The target was toxin ParE1/3/4 from Hyphomicrobiales.

Target sequence: MRHIRWSTAAEADFDEIITFIAAANHVAAEKIEQLIEDRVDRLRDFPNLGRIGKPENTRELLIIGTPYFAVYILDSDPLVLRILHGAQRWPPTDPE

Starting nanobody binder, numbered sequentially along the chain: EVQLVESGGGLVQAGGSLRLSCVASGITKPLIFMAWYRQPPGNERDWVATIVDDLAMYADSVKGRFTVSRDNAKNTLYLQMNSLEPEDTATYYCWDYEDDIWGQGTLVTVSS

Folding the sequences together gives this model.
């Protein structure tokens, strides 16, 4: 059984997103939190679910119904690197 | 069982407006998390807009032109589409996240 690992940066991203939404709407924050967790948990059974990302060996999992996506790599287990908004730049070295 | 029925699609000239409706029936609990998707002819289904409670989120391609809203008394989700472009031509579907139910779709055609 695969374990989903989260980098410190991904955990911070997730907390920031949920905190931002909760400032406006606690109900929405709870639902988006559950959605992100449920989507990332699908990587246990479907590690290739995300599309191939731009940095080598990365994949991007769309959080369906939101502008967010998870950047992850496949080591022995999935490792979530970031949770980004679609308007944010990735990788960070390029302008829009 | 929850059922979603979209309506309001049609033929419209570029620059025009349409308002789509998605009426939900068979509801046993409030539908809090709903979205609009669209499928252009011959292409995959693309996310358009989402509403979670009263928080709205939009795809970049429609931000500022489309507005999602809902009337809980009528169990109806709306999509107000302004400044329509030919690229907006698609079948529009509403989606209920919690039940994973899709409507049958309503066709929007934007002519130049």
């Amino acid at each position: 059984m695969r374990h989903i690992r989260w980098s410190t940066a991904a955990e911070a991203d997730f907390d920031e997103i949920i905190t931002f939404i909760a400032a406006a709407n606690h109900v929405a924050a709870e639902k988006i939190e559950q959605l992100i967790e449920d989507r990332v948990d699908r990587l246990r059974d479907f590690p290739n679910l995300g599309r191939i990302g731009k940095p080598e060996n990365t994949r991007e999992l769309l959080i369906i119904g939101t502008p967010y996506f998870a950047v992850y790599i496949l080591d022995s287990d999935p490792l979530v690197l970031r949770i980004l908004h679609g308007a944010q730049r990735w990788p960070p070295t390029d302008p829009e | 069982e929850v059922q979603l029925v979209e309506s309001g699609g049609g033929l419209v000239q570029a620059g025009g407006s349409l308002r789509l409706s998605c009426v939900a029936s068979g509801i046993t609990k409030p539908l809090i998390f709903m979205a609009w998707y669209r499928q252009p002819p011959g292409n995959e289904r693309d996310w358009v807009a989402t509403i979670v409670d009263d928080l709205a989120m939009y795809a970049d391609s429609v931000k500022g032109r489309f507005t999602v809203s809902r009337d809980n008394a009528k169990n109806t989700l709306y999509l107000q589409m302004n400044s329509l472009e030919p690229e907006d031509t698609a079948t529009y579907y509403c989606w209920d996240y919690e039940d994973d139910i899709w409507g049958q779709g309503t066709l929007v055609t934007v002519s130049s």

All structures and effects described here were computed, and none was confirmed by experiment.

The first mutant, p.Asp99Asn in CDR3 of the binder, came out ahead of the starting design in the prediction. Neither side chain held a stable contact with the target, although binder Trp102 now rested against target Ile64. Any benefit of removing the charge was therefore probably indirect. This mutant became the reference, the design on which the next was built and against which it was compared.

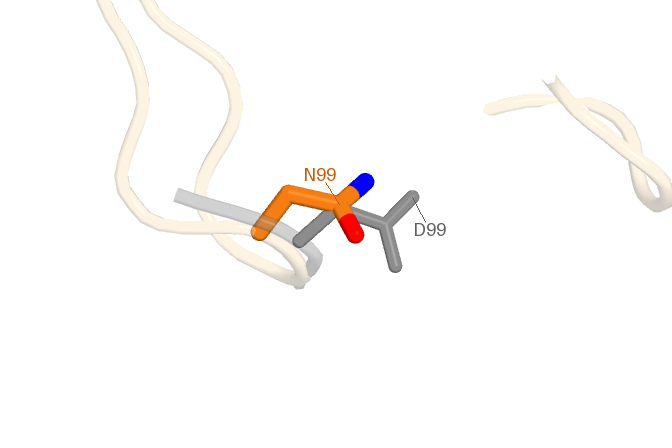
The p.Asp99Asn site, with no target residue near enough to draw; close-ups show the old side chain in gray, the new one in orange and target residues in blue. Only one of the repeated predictions is pictured each time, with dashes for its possible hydrogen bonds; some don't hold up in repeat predictions, and the text doesn't count them.

With p.Asp100Glu, also in CDR3, predicted affinity was higher. The acid was lengthened by a methylene group, but neither form engaged the target consistently. Elsewhere, packing on target Gly65 passed from binder Trp47 to binder Phe33. These contacts did not clearly explain the gain. The substitution was carried forward.

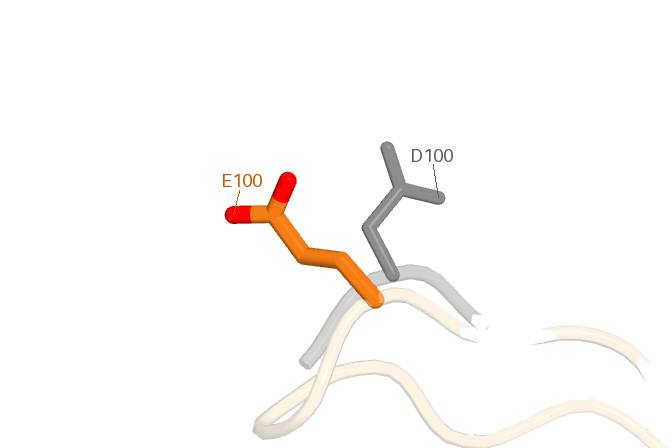
The p.Asp100Glu site, with no target residue close enough to appear.

The CDR2 substitution p.Thr50Ala was predicted to be very harmful and was discarded. Binder Thr50 had lain against target Gly65 and hydrogen-bonded to its backbone, whereas the mutant could not be placed reliably on the target. Alanine is smaller and has no hydroxyl, which suggested that a close polar fit to this target loop mattered.

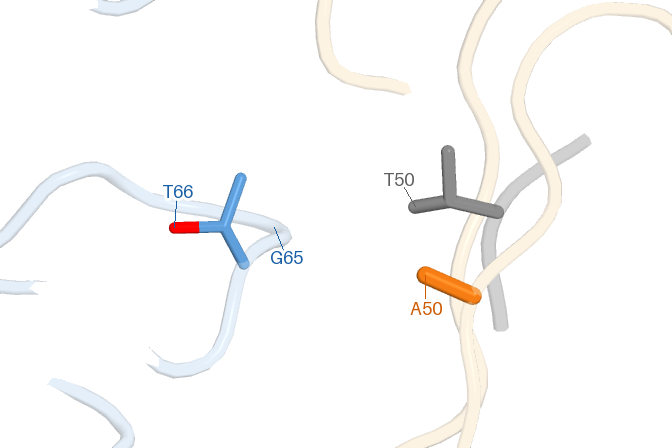
The p.Thr50Ala substitution beside target Gly65 and Thr66.

In CDR1, p.Phe33Tyr gave a much poorer predicted binder and was not kept. Binder Phe33 had packed against target Lys31, Ile32, Leu35 and Gly65; with tyrosine, the binding mode became uncertain. The added hydroxyl may have crowded this largely nonpolar patch or been buried without a partner.

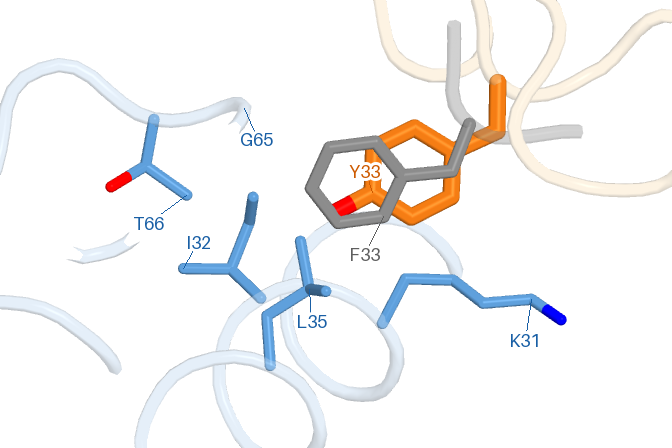
The p.Phe33Tyr substitution with target Lys31, Ile32, Leu35, Gly65 and Thr66.

The CDR2 substitution p.Asp54Ser left predicted affinity about unchanged. Serine hydrogen-bonded to target Asn25 as aspartate had, so the interaction apparently needed no negative charge. The reference retained Asp54.

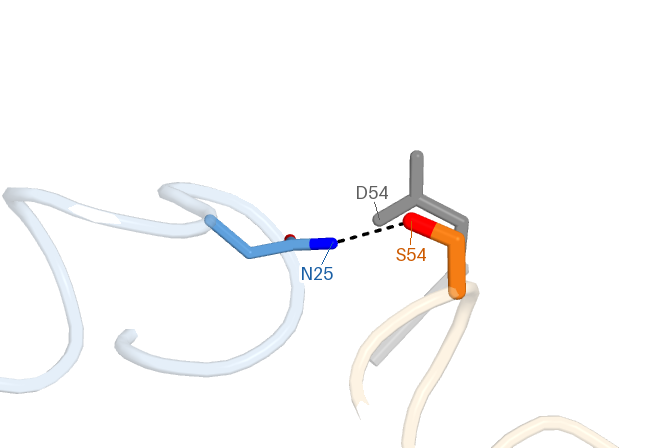
The p.Asp54Ser substitution next to target Asn25.

The mutant p.Leu55Asn, in the same loop, came out far behind in the prediction and was dropped. Binder Leu55 had rested on Ala28 in a target helix, and no dependable complex was obtained with asparagine. The side chains are similar in size, so the likely cause was a polar amide on a surface suited to hydrophobic contact.

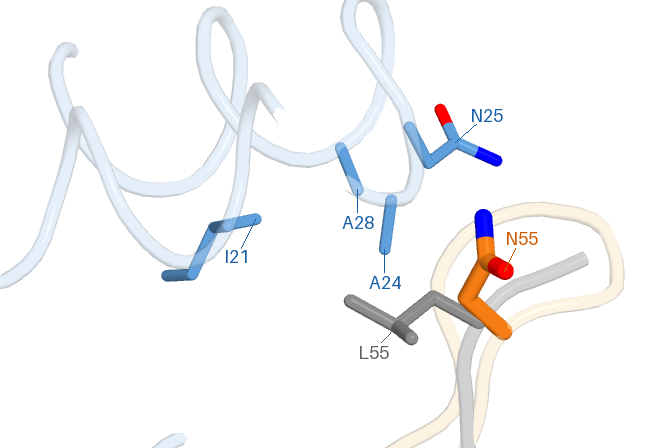
The p.Leu55Asn mutant laid onto the reference pose, with target Ile21, Ala24, Asn25 and Ala28.

Predicted affinity was much lower with p.Asp54Trp, which was also rejected. A bulky indole replaced the aspartate that had hydrogen-bonded to target Asn25, and the position of the binder became uncertain. Without a reliable structure, the loss could not be traced to a specific contact.

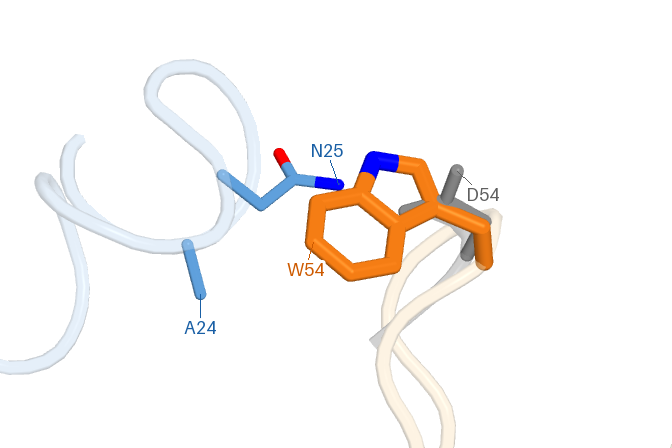
The p.Asp54Trp mutant overlaid on the reference pose, near target Ala24 and Asn25.

In CDR3, p.Glu98Asn was predicted to be strongly harmful and was set aside. Binder Glu98 had formed a salt bridge with target Lys31, which a shorter, neutral asparagine cannot reproduce. No convincing arrangement of the complex remained, suggesting that this reference depended on the charge pair.

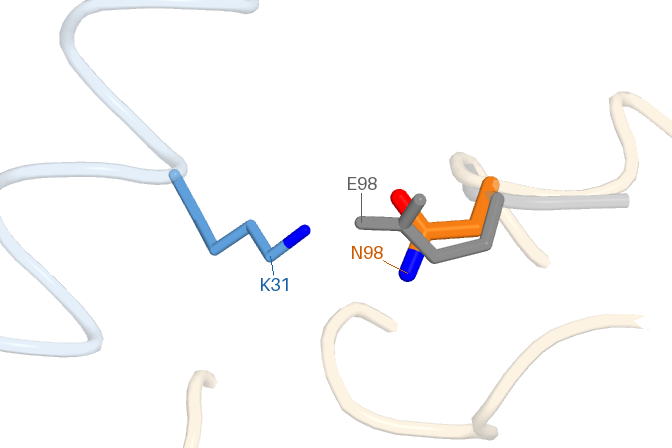
The p.Glu98Asn mutant placed on the reference pose, beside target Lys31.

The mutant p.Thr50Arg was a far poorer predicted binder, and the reference was unchanged. The threonine that bonded to the backbone of target Gly65 gave way to a long, charged side chain, and no trustworthy binding mode emerged. Together with the alanine result, this pointed to a confined site suited to a small hydrogen-bonding residue.

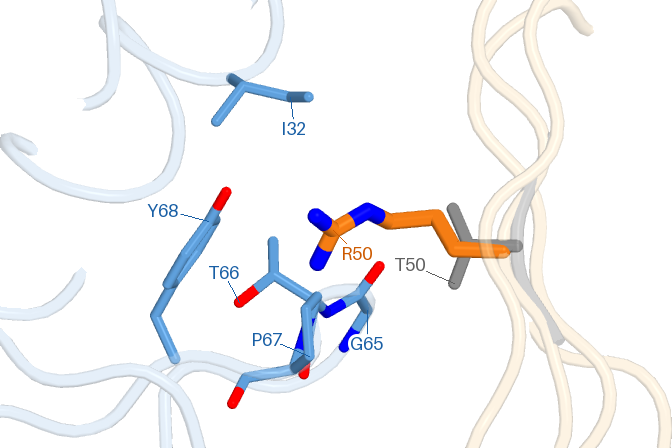
The p.Thr50Arg mutant superimposed on the reference pose, with target Ile32, Gly65, Thr66, Pro67 and Tyr68.

The CDR3 mutant p.Tyr97Asn came out far ahead in the prediction and became the reference. Binder Tyr97 had contacted target Leu35 and hydrogen-bonded to target Asp38; asparagine kept only the Leu35 contact. Binder Ala35 and Tyr37 now packed against target Gly65, while binder Trp95 lost its contact there. Binder Glu100 gained a salt bridge with target Arg39, and the one between binder Glu98 and target Lys31 disappeared. Removing the large ring may have let the binder settle differently against the target, making use of the glutamate introduced earlier.

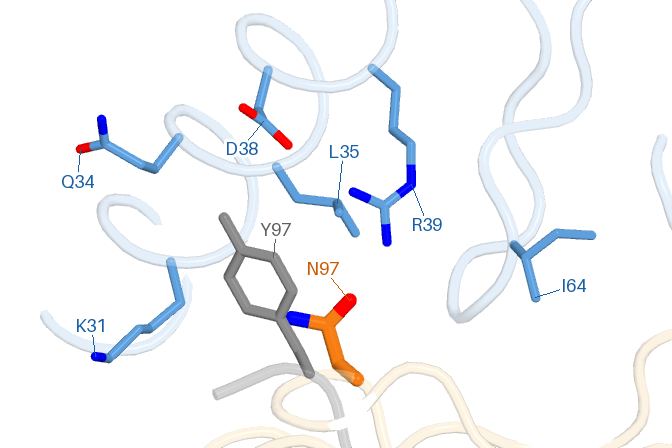
The p.Tyr97Asn substitution among target Lys31, Gln34, Leu35, Asp38, Arg39 and Ile64.

Tested on this new reference, p.Asp54Trp was predicted to be harmless, with no clear gain, and was not adopted. Tryptophan exchanged the hydrogen bond to target Asn25 for packing against Ala24 and Asn25, while binder Phe33 lost contact with target Gly65. The contrast with the earlier result showed a dependence on background; the rearranged interface may have been better able to absorb the change.

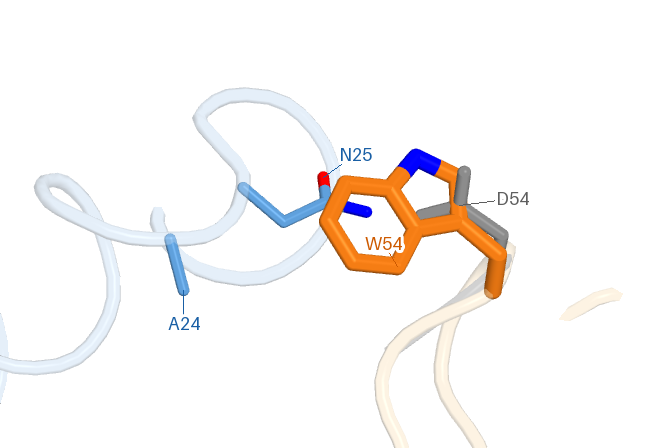
The p.Asp54Trp substitution alongside target Ala24 and Asn25.

The combination of p.Phe33Ser in CDR1 with p.Leu55Phe and p.Ala56Lys in CDR2 was predicted to be helpful, and all three were carried forward. Serine gave up the contacts of binder Phe33 with target Lys31, Ile32, Leu35, Gly65 and Thr66. Binder Phe55 kept those of leucine with target Asn25 and Ala28 and extended to Ile21 and Ala24. Position 56 had no persistent contact before or after, and binder Met57 gained contact with target Pro67. Wider coverage of the helix was a plausible contributor, but the individual effects were not separated. The ring at position 33 was dispensable in this combination, consistent with tyrosine having suffered from its added hydroxyl.

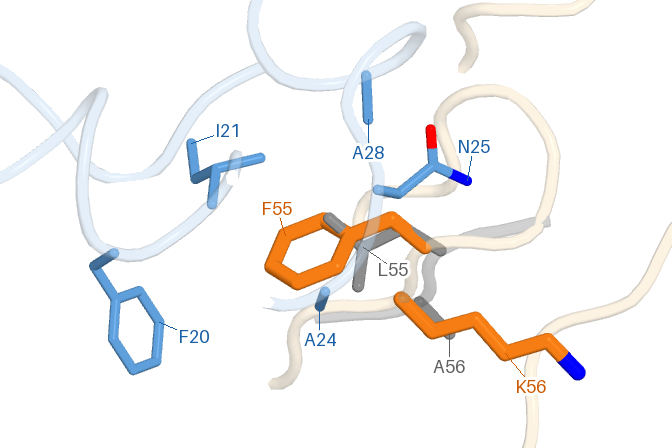
The p.Leu55Phe and p.Ala56Lys substitutions, with target Phe20, Ile21, Ala24, Asn25 and Ala28.

Predicted affinity was lower with p.Asp53Phe in CDR2, so aspartate was retained. Phenylalanine preserved the contact with target Val27 but not the hydrogen bond to target Asn25, and neighboring binder Asp54 lost its bond to Asn25 as well. Binder Tyr37 also lost contact with target Ile64. New packing of binder Ser33 on target Lys31 and binder Phe55 on target Ile32 apparently did not compensate.

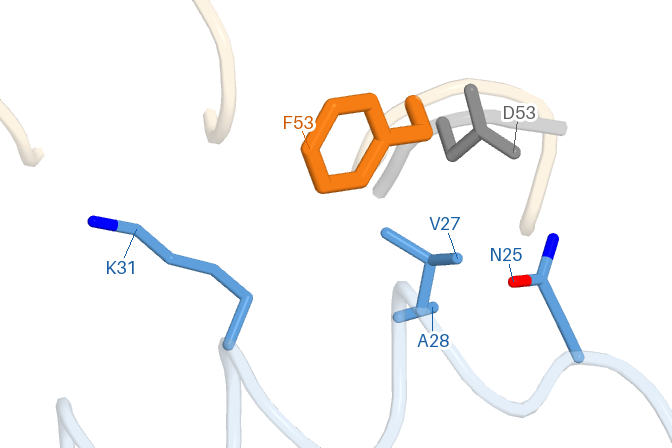
The p.Asp53Phe substitution with target Asn25, Val27, Ala28 and Lys31.

The mutant p.Asp54Glu was about level with the reference in the prediction and did not replace it. The longer acid only grazed target Asn25, where aspartate had formed a hydrogen bond. That bond thus seemed to contribute little in this background.

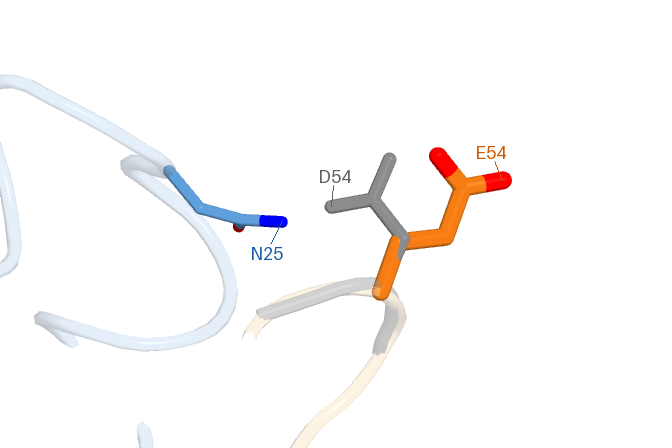
The p.Asp54Glu substitution near target Asn25.

The substitution p.Phe55Ile gave a poorer predicted binder and was rejected. Isoleucine still touched target Asn25 and Ala28 but no longer reached Ile21 or Ala24. This isolated change supported a contribution from binder Phe55, whose broad ring probably covered the helix better than a smaller aliphatic side chain.

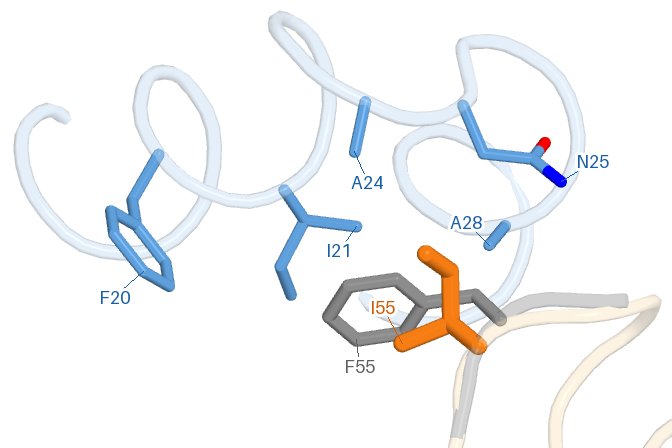
The p.Phe55Ile substitution against target Phe20, Ile21, Ala24, Asn25 and Ala28.

On the current reference, p.Asp54Ser was again predicted to be neutral. Serine maintained the hydrogen bond to target Asn25, as it had in the earlier background, and the reference kept aspartate.

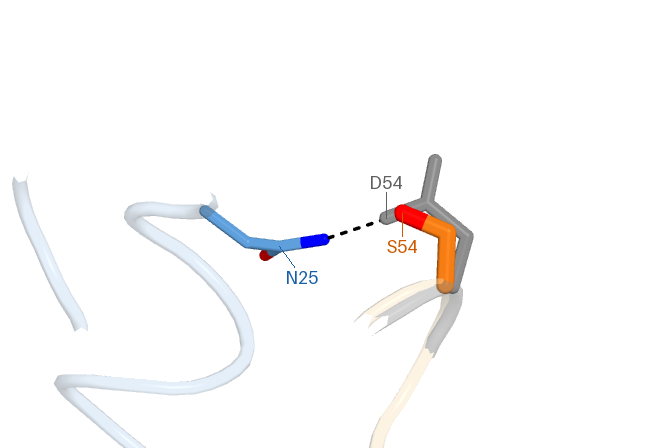
The p.Asp54Ser substitution beside target Asn25.

The best design overall carried p.Phe33Ser, p.Leu55Phe, p.Ala56Lys, p.Tyr97Asn, p.Asp99Asn and p.Asp100Glu. It came out far ahead of the starting design in the prediction, and its interface was modelled with confidence.

Final binder sequence: EVQLVESGGGLVQAGGSLRLSCVASGITKPLISMAWYRQPPGNERDWVATIVDDFKMYADSVKGRFTVSRDNAKNTLYLQMNSLEPEDTATYYCWDNENEIWGQGTLVTVSS

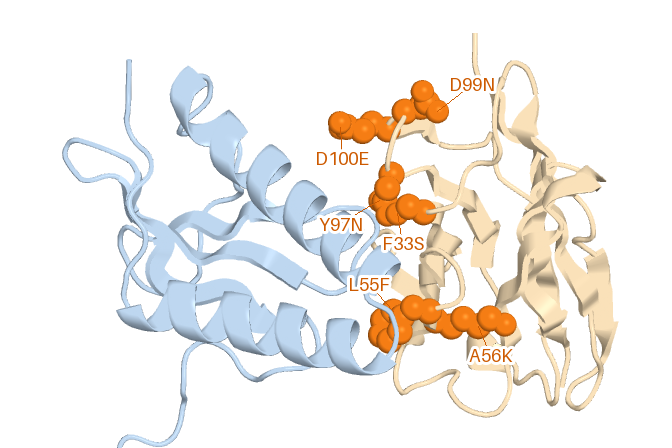
The whole final complex, with the target in pale blue, the binder in pale orange and side chains that differ from the start as orange spheres.

The predictions favored a binder that engaged three regions of the target. At the loop from Ile64 to Pro67, they favored threonine at binder position 50, hydrogen-bonded to the Gly65 backbone. Binder Ala35, Tyr37, Trp47, Met57, Trp95 and Trp102 packed around this loop, although they were not varied. Along the target surface from Ile21 to Ile32, they favored a broad hydrophobic side chain such as phenylalanine at binder position 55, with Val52 nearby and Asp53 bonded to target Asn25. Binder position 54 was permissive once Asn97 was present. Near target Leu35, Arg39 and Arg42, they favored the compact Asn97 over tyrosine, along with Glu100, which paired with both arginines in the final model.

The predictions disfavored alanine or arginine at binder position 50, tyrosine at 33, phenylalanine at 53, and asparagine or, less severely, isoleucine at 55. Tryptophan at 54 and asparagine at 98 were strongly disfavored while Tyr97 was present. Such effects could depend on background, since the tryptophan was later tolerated and the Glu98 salt bridge was absent from the best design.